Nanobody design against an Actinophytola flavin reductase family protein

Target, a flavin reductase family protein from Actinophytocola sp. (possibly one domain of it): MTSTVLTTVDREGWWWACPATSVASLSVSAGQRLLAISIAPDAAGRDTFATADALAIHVLGPEQEALADHFARHPTDFDTAQSAHGLRVECGFEAVPLLADVASRLECRRVNVLTVDEKVVLLAKVVRSHPAPLLRQAS

Starting nanobody (VHH): QVQLVESGGGLVQPGRSLRLSCAASGYSFSILTAAWYRQAPGKQRELVASITNKGNTRYADSVKGRFTISRDNGKNTVYLQMNSLKPEDTAVYYCNVNFSNYWGQGTQVTVSS

The two are predicted to dock like this:
């Protein structure tokens, strides 16, 4: 089982992270990728992600479930994520924090938001993708 | 390469003030979120204050009202104004940027009669 964690930055500059309930790829011509991203109706960051212009999507490795659980409960606590779970952060598109050392990452611009039965669905275009790193680091 | 250099620590009497500085240098580095941490002997490093790139701040309860974090983006510098210092504030103070694993040497603050 793999976990997916979203990150964004709010209007005050604070970082948010929360698990996604689903991510669906929508086919688009000409090499553009459009995604539909679902956030649980009771997620603490729901409204923040609904108003943010940019976000990142991270597929976590199988040993990183504790990190996803941490952000499900503490969406703005990047300090404990670093100290207790080894999180490293990099600077992404539009100042969105990127989680390092994850299986893969997509940086996105949000193009629309839909609300269905209190679920928030973000429609987002991929602006940068980060494939999985090599299993062994060359040096 | 990002480098962090803390300065401004020293030995002071209780009730006095110090101002710490953290100079960040490195090519193309953007400071989005900055923070001050402290570590007293035998204790874990703890978050003292943080500031966003928009200037919004948060503080540990133990320092609220006494400490002020600020930044000068033009100089890539982060400050911590520490007023009404107490012996319990004695620690090595470290800055951190973007919650990274990169740390400087820190600056010692000692508050003693």
């Amino acid at each position: 089982m793999t976990s997916t964690v979203l990150t964004t930055v709010d209007r005050e500059g604070w970082w948010w992270a929360c698990p996604a309930t689903s991510v669906a790829s929508l086919s688009v011509s000409a090499g553009q990728r459009l995604l539909a991203i679902s956030i649980a109706p009771d997620a603490a960051g729901r409204d923040t992600f609904a108003t943010a212009d940019a976000l990142a999507i991270h597929v976590l490795g199988p040993e990183q479930e504790a990190l996803a659980d941490h952000f499900a409960r503490h969406p703005t606590d990047f300090d404990t994520a670093q100290s207790a779970h080894g999180l490293r952060v990099e600077c992404g598109f539009e100042a969105v924090p990127l989680l390092a050392d994850v299986a893969s990452r997509l940086e996105c611009r949000r193009v629309n938001v839909l609300t269905v039965d209190e679920k928030v669905v973000l429609l987002a275009k991929v602006v940068r993708s980060h494939p999985a790193p090599l299993l062994r680091q060359a040096s | 390469q990002v480098q962090l250099v803390e300065s401004g620590g020293g030995l002071v009497q209780p009730g006095r003030s110090l101002r710490l500085s953290c100079a960040a240098s490195g090519y193309s580095f953007s400071i989005l979120t900055a923070a001050w941490y402290r570590q007293a002997p035998g204790k874990q490093r703890e978050l003292v204050a943080s500031i966003t790139n928009k200037g919004n701040t948060r503080y540990a309860d133990s320092v609220k009202g006494r400490f002020t974090i600020s930044r000068d983006n033009g100089k890539n510098t982060v400050y911590l104004q520490m007023n009404s210092l107490k012996p319990e504030d004695t620690a090595v103070y470290y800055c951190n940027v973007n919650f990274s694993n990169y740390w400087g040497q820190g600056t010692q603050v000692t508050v003693s009669s």

The target site comprised strand residues Gly13, Trp14, Trp15, Cys91 and Ala95, loop residue Glu12, and helical residues Phe78, Asp79 and Gln82. The binder's CDR2 lay against Glu12 through Trp14, CDR1 and CDR3 met at Trp15, and CDR3 and framework Tyr37 reached the helix. Numbering is sequential along each chain and follows no antibody scheme. Binding was never measured; all structures and effects described are computational predictions.

1. In our computational screen, Asn56Gln was predicted to weaken binding greatly. In CDR2, Asn56 had hydrogen-bonded to the backbone of target Glu12 and rested against Glu12 and Trp14. The variant could not be placed reliably. Glutamine keeps the amide but adds a methylene, which may have been too long for this spot.

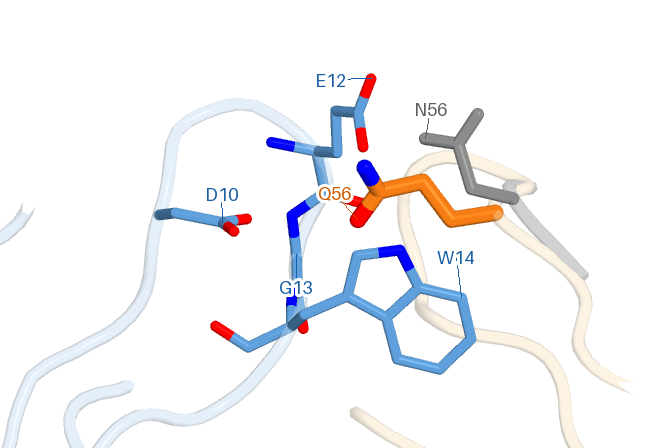
Asn56Gln overlaid on the parent pose near target Asp10, Glu12, Gly13 and Trp14, with the old side chain gray, the new one orange and target residues blue. Throughout, dashed lines are the polar contacts of just the one model drawn; a bond that most other predictions lack is treated as absent in the text.

2. The predicted effect of Asn98Leu with Ser100Lys was strongly unfavorable for binding. In CDR3, Asn98 had touched target Trp15, and the Ser100 backbone had hydrogen-bonded to target Gln82. No dependable complex emerged. Losing the amide, adding a long cationic side chain, or both could have been responsible.

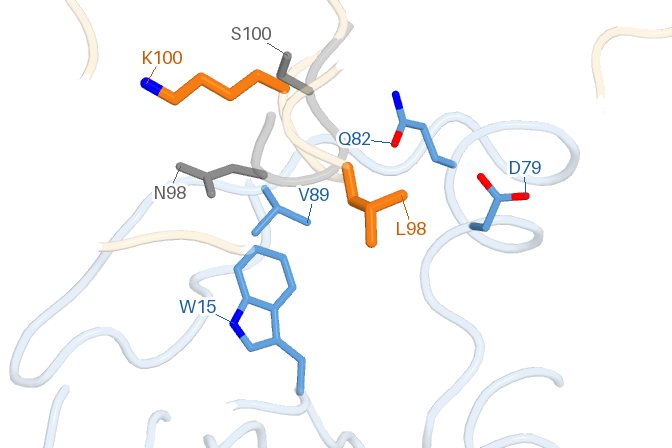
Asn98Leu and Ser100Lys with target Trp15, Asp79, Gln82 and Val89.

3. With Arg58Asn and Asn98Phe in place, the binder was predicted to fall far short of the parent sequence. Arg58 in CDR2 had lain against target Trp14, and Asn98 against Trp15. The variant, whose placement was uncertain, shortened one tryptophan's partner and enlarged the other's, so the two effects could not be separated.

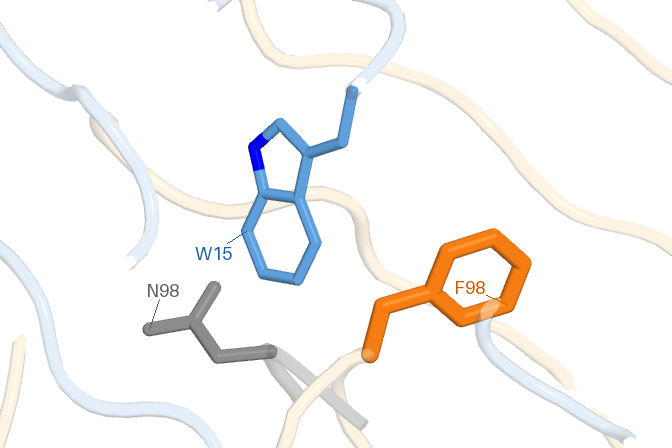
Asn98Phe overlaid on the parent pose beside target Trp15.

4. The Leu32Asp variant's predicted engagement with the target faded sharply. Leu32 in CDR1 had nestled against target Trp15, Cys91 and Ala95. Burying a carboxylate on this largely nonpolar patch would be costly, a likely reason that no convincing arrangement was found.

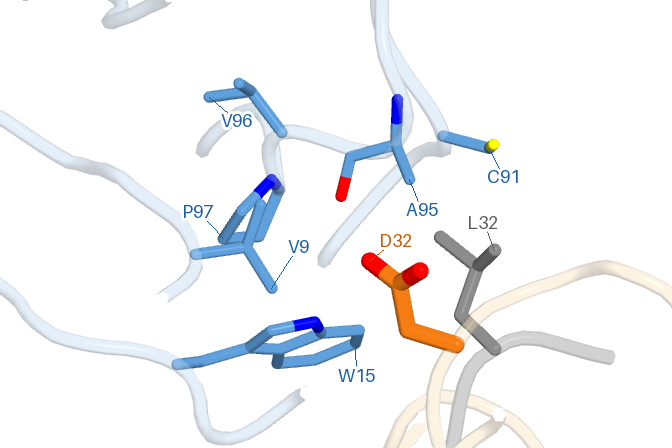
Leu32Asp overlaid on the parent pose among target residues including Trp15, Cys91 and Ala95.

5. Ser100Asp was predicted to weaken binding greatly, and the binder had no well-defined position. Ser100 had bonded to target Gln82 through its backbone, which aspartate also has, so that contact alone did not explain the result. The added charge may have been unwelcome near a helix carrying target Asp79.

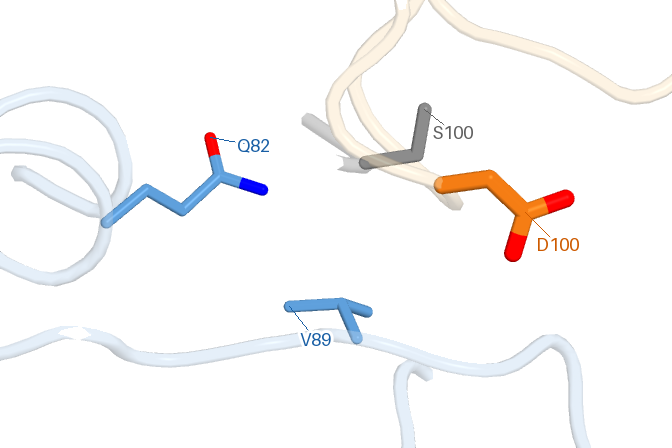
Ser100Asp with target Gln82 and Val89.

6. The computed effect of Ser50Ile was favorable for binding. Ser50 in CDR2 had only grazed target Trp14, whereas isoleucine packed against it. The larger nonpolar side chain plausibly covered more of the indole ring. This variant replaced the starting design as the parent sequence.

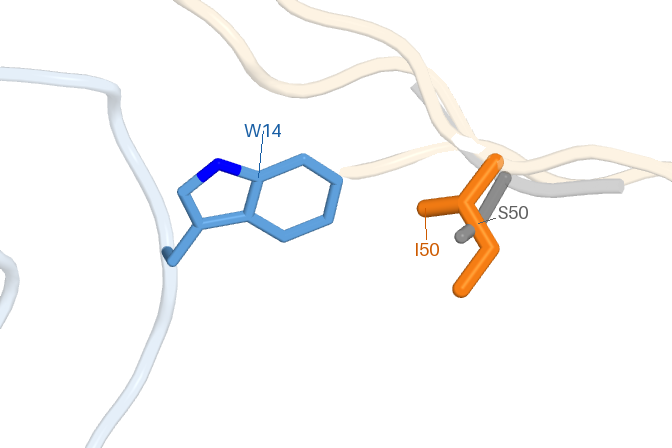
Ser50Ile beside target Trp14.

7. With Thr33Ile and Asn56Ser added, the binder was predicted to outperform the parent sequence. Ile33 in CDR1 kept threonine's contact with target Trp15 while offering a more hydrophobic surface. Ser56 preserved the hydrogen bond to the target's Glu12 backbone and the packing against Glu12 and Trp14. Binder Lys54 gained contact with target Gly13, while binder Ser100 lost its bond to Gln82. Neither substitution could be credited alone, and both were carried forward.

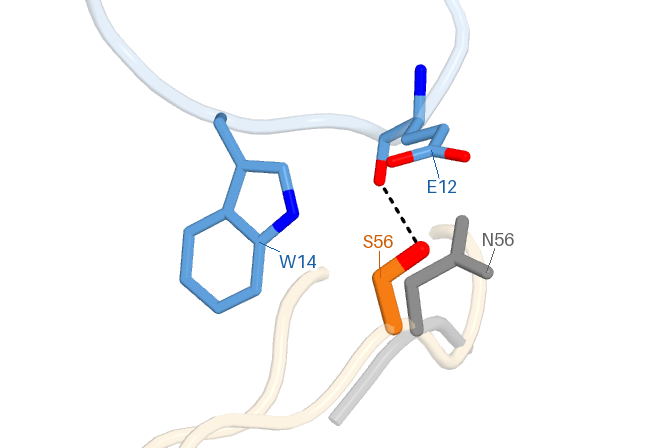
Asn56Ser with target Glu12 and Trp14.

8. The Phe99Ile variant's modelled engagement fell steeply. Phe99 in CDR3 had bridged target Trp15 and the helical residues Phe78 and Asp79. With isoleucine, no reliable complex was obtained, perhaps because a shorter, branched side chain could not span those surfaces as the flat ring had.

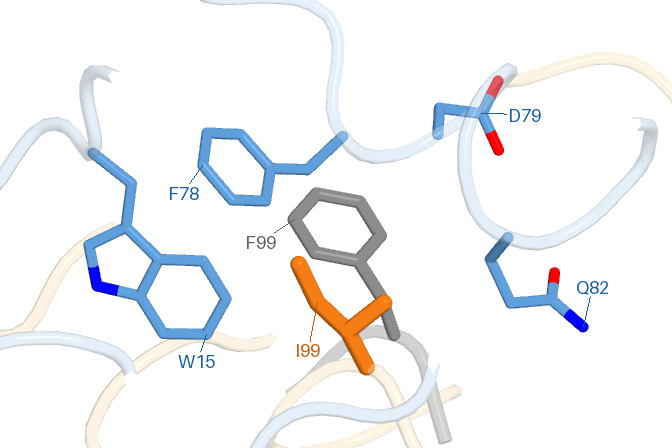
Phe99Ile overlaid on the parent pose with target Trp15, Phe78, Asp79 and Gln82.

9. In the screen, Arg58Val was predicted to weaken binding severely. Arg58 had lain against target Trp14, and the variant's position was unresolved. Arginine can offer an indole both a long aliphatic stem and a cation–π interaction. Valine, like the asparagine in variant 3, lacks that reach and charge.

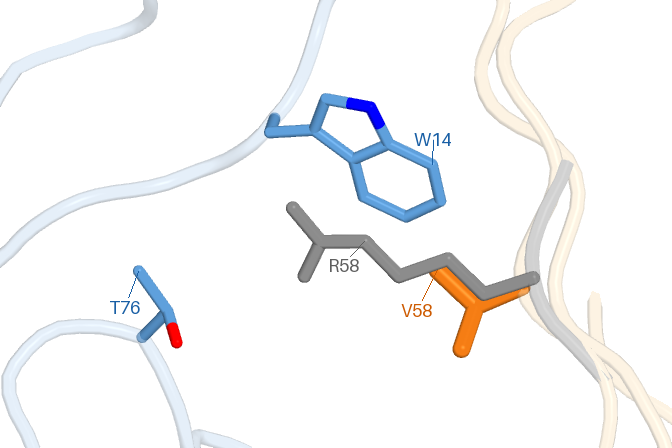
Arg58Val overlaid on the parent pose with target Trp14 and Thr76.

10. The predicted effect of Thr52Phe was highly unfavorable for binding. Thr52 in CDR2 had hydrogen-bonded to the backbone of target Glu12 and fitted against Gly13 and Trp14. Phenylalanine removed the hydroxyl and probably crowded this close approach to the main chain; no credible pose remained.

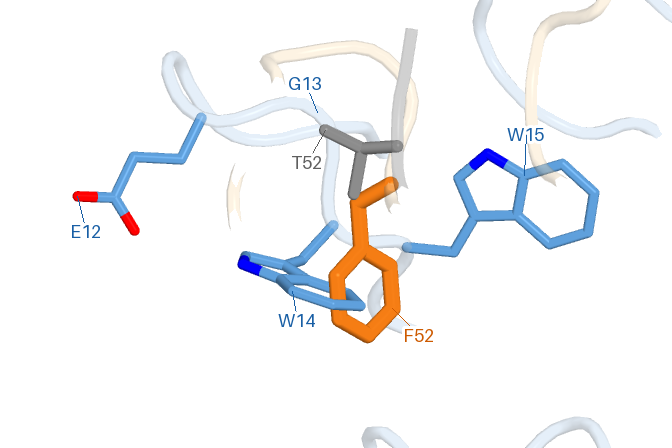
Thr52Phe overlaid on the parent pose with target Glu12, Gly13, Trp14 and Trp15.

11. With Leu32Val and Ser56Ala in place, the binder roughly matched the parent sequence in predicted binding. Val32 still touched target Trp15 and Ala95 but no longer reached Cys91. Ala56 kept target Trp14 but lost both its bond and its packing with Glu12. Binder Ser100 regained its backbone bond to Gln82, and binder Lys54 left Gly13. These smaller, uncharged side chains seemed tolerable as a pair, but were not carried forward.

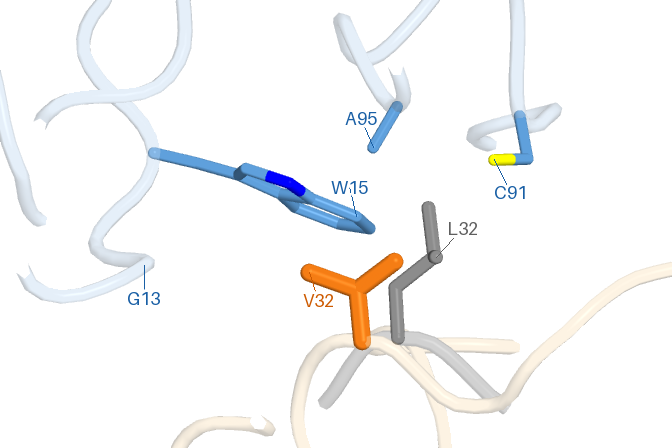
Leu32Val with target Gly13, Trp15, Cys91 and Ala95.

12. The Ile50Ser variant's predicted engagement intensified, and it became the parent sequence. The restored serine now packed against target Trp14, as did binder Ile33. Binder Ser56 gained a hydrogen bond to Trp14 and lost the one to the Glu12 backbone. Binder Thr52 added packing against Glu12, while binder Lys54 lost Gly13. Since isoleucine had been favored in variant 6, the preference evidently depended on context: with Ile33 and Ser56 present, a small residue may have let them settle around Trp14.

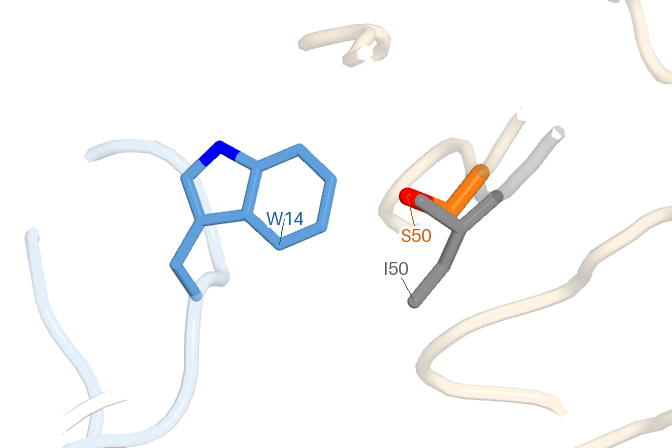
Ile50Ser beside target Trp14.

13. Thr52Tyr was predicted to weaken binding greatly. Thr52 had bonded to the target's Glu12 backbone while touching Glu12, Gly13 and Trp14, and the variant could not be positioned with confidence. Tyrosine has a hydroxyl, but at the far end of a ring that, like phenylalanine's, was probably too bulky.

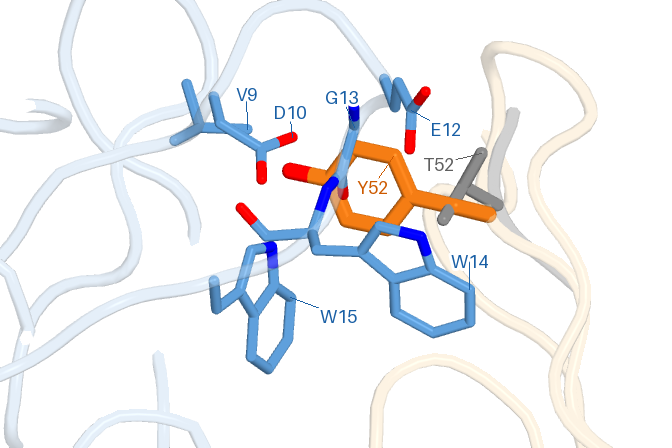
Thr52Tyr overlaid on the parent pose near target residues including Glu12, Gly13, Trp14 and Trp15.

14. The computed effect of Asn98Asp was strongly unfavorable for binding. The binder shifted, with Asp98 touching target Ser25 instead of Trp15, and binder Phe29 losing a contact with target Cys91. Aspartate is nearly the same shape as asparagine, so the likely cause was its negative charge or its lack of a hydrogen-bond donor.

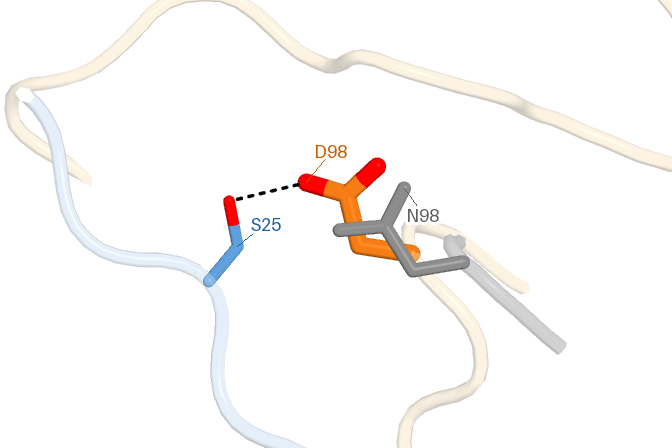
Asn98Asp beside target Ser25, with the parent binder overlaid on the new pose.

15. With Phe29Asp in place, the binder was predicted to underperform the parent sequence by a wide margin. Phe29 in CDR1 had leaned on target Cys91, whereas aspartate found no consistent partner. The pose moved, and binder Thr52 lost its packing against Glu12. The ring may have supported the CDR1 loop as well as supplying a nonpolar contact.

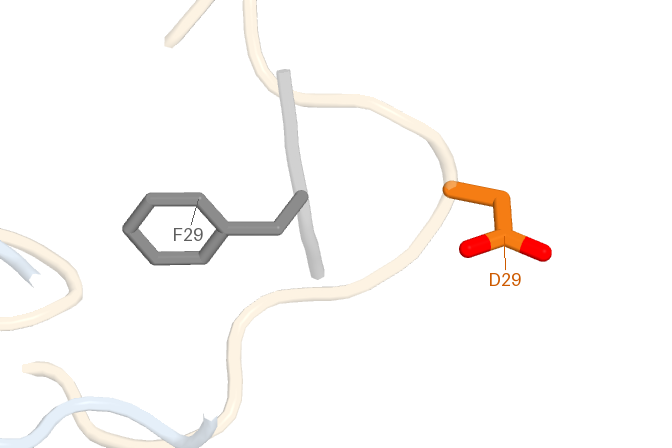
Phe29Asp with the parent binder overlaid on the new pose and no target residue near enough to draw.

16. The Ser50Trp variant's modelled engagement dropped sharply. Ser50 had sat against target Trp14, and tryptophan left no trustworthy pose. This position had accommodated both serine and isoleucine, so an indole probably exceeded the available room. The parent sequence was retained.

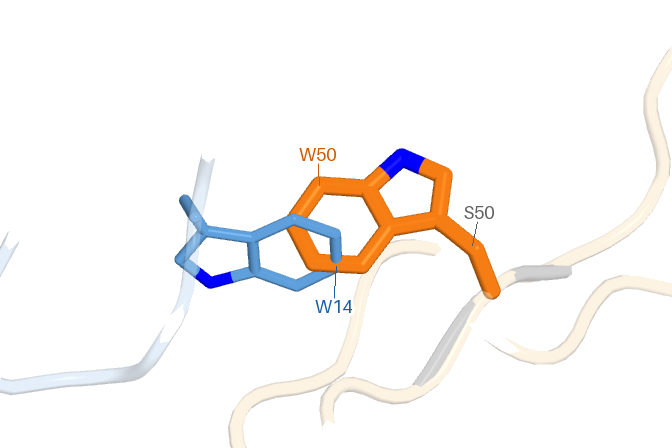
Ser50Trp overlaid on the parent pose beside target Trp14.

The best design was variant 12, which differed from the start only by Thr33Ile and Asn56Ser and was predicted to bind far better.

Final sequence: QVQLVESGGGLVQPGRSLRLSCAASGYSFSILIAAWYRQAPGKQRELVASITNKGSTRYADSVKGRFTISRDNGKNTVYLQMNSLKPEDTAVYYCNVNFSNYWGQGTQVTVSS

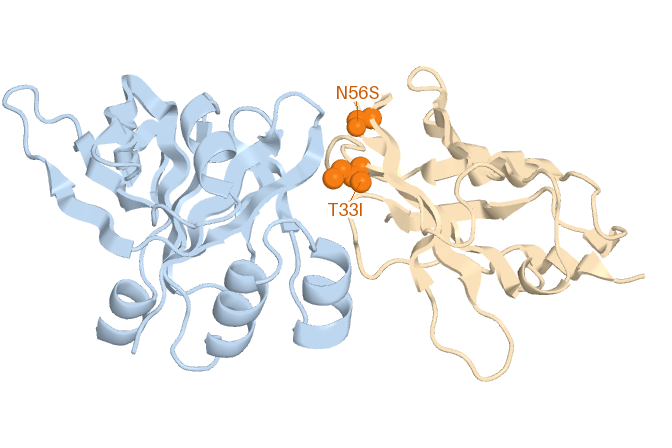
The final complex, with the target pale blue, the binder pale orange and the Thr33Ile and Asn56Ser side chains as orange spheres.

The predictions favored a binder that closely surrounded target Trp14 and Trp15. Around Trp15, that meant aliphatic residues at binder positions 32 and 33, a neutral asparagine at 98, and aromatic Phe99 reaching across to the helix. Around Trp14, it meant a long Arg58, a compact Thr52 bonded to the target's Glu12 backbone, and a small residue at 56, with serine preferred at 50 once Ile33 and Ser56 were present. Binder Phe29 covered target Cyna91. Framework Tyr37 and Leu47 met target Asp79, though neither was varied.

The predictions argued against aspartate at binder positions 29, 32, 98 and 100, large aromatic rings at 50 and 52, a longer side chain at 56, and shorter ones at 58 and 99.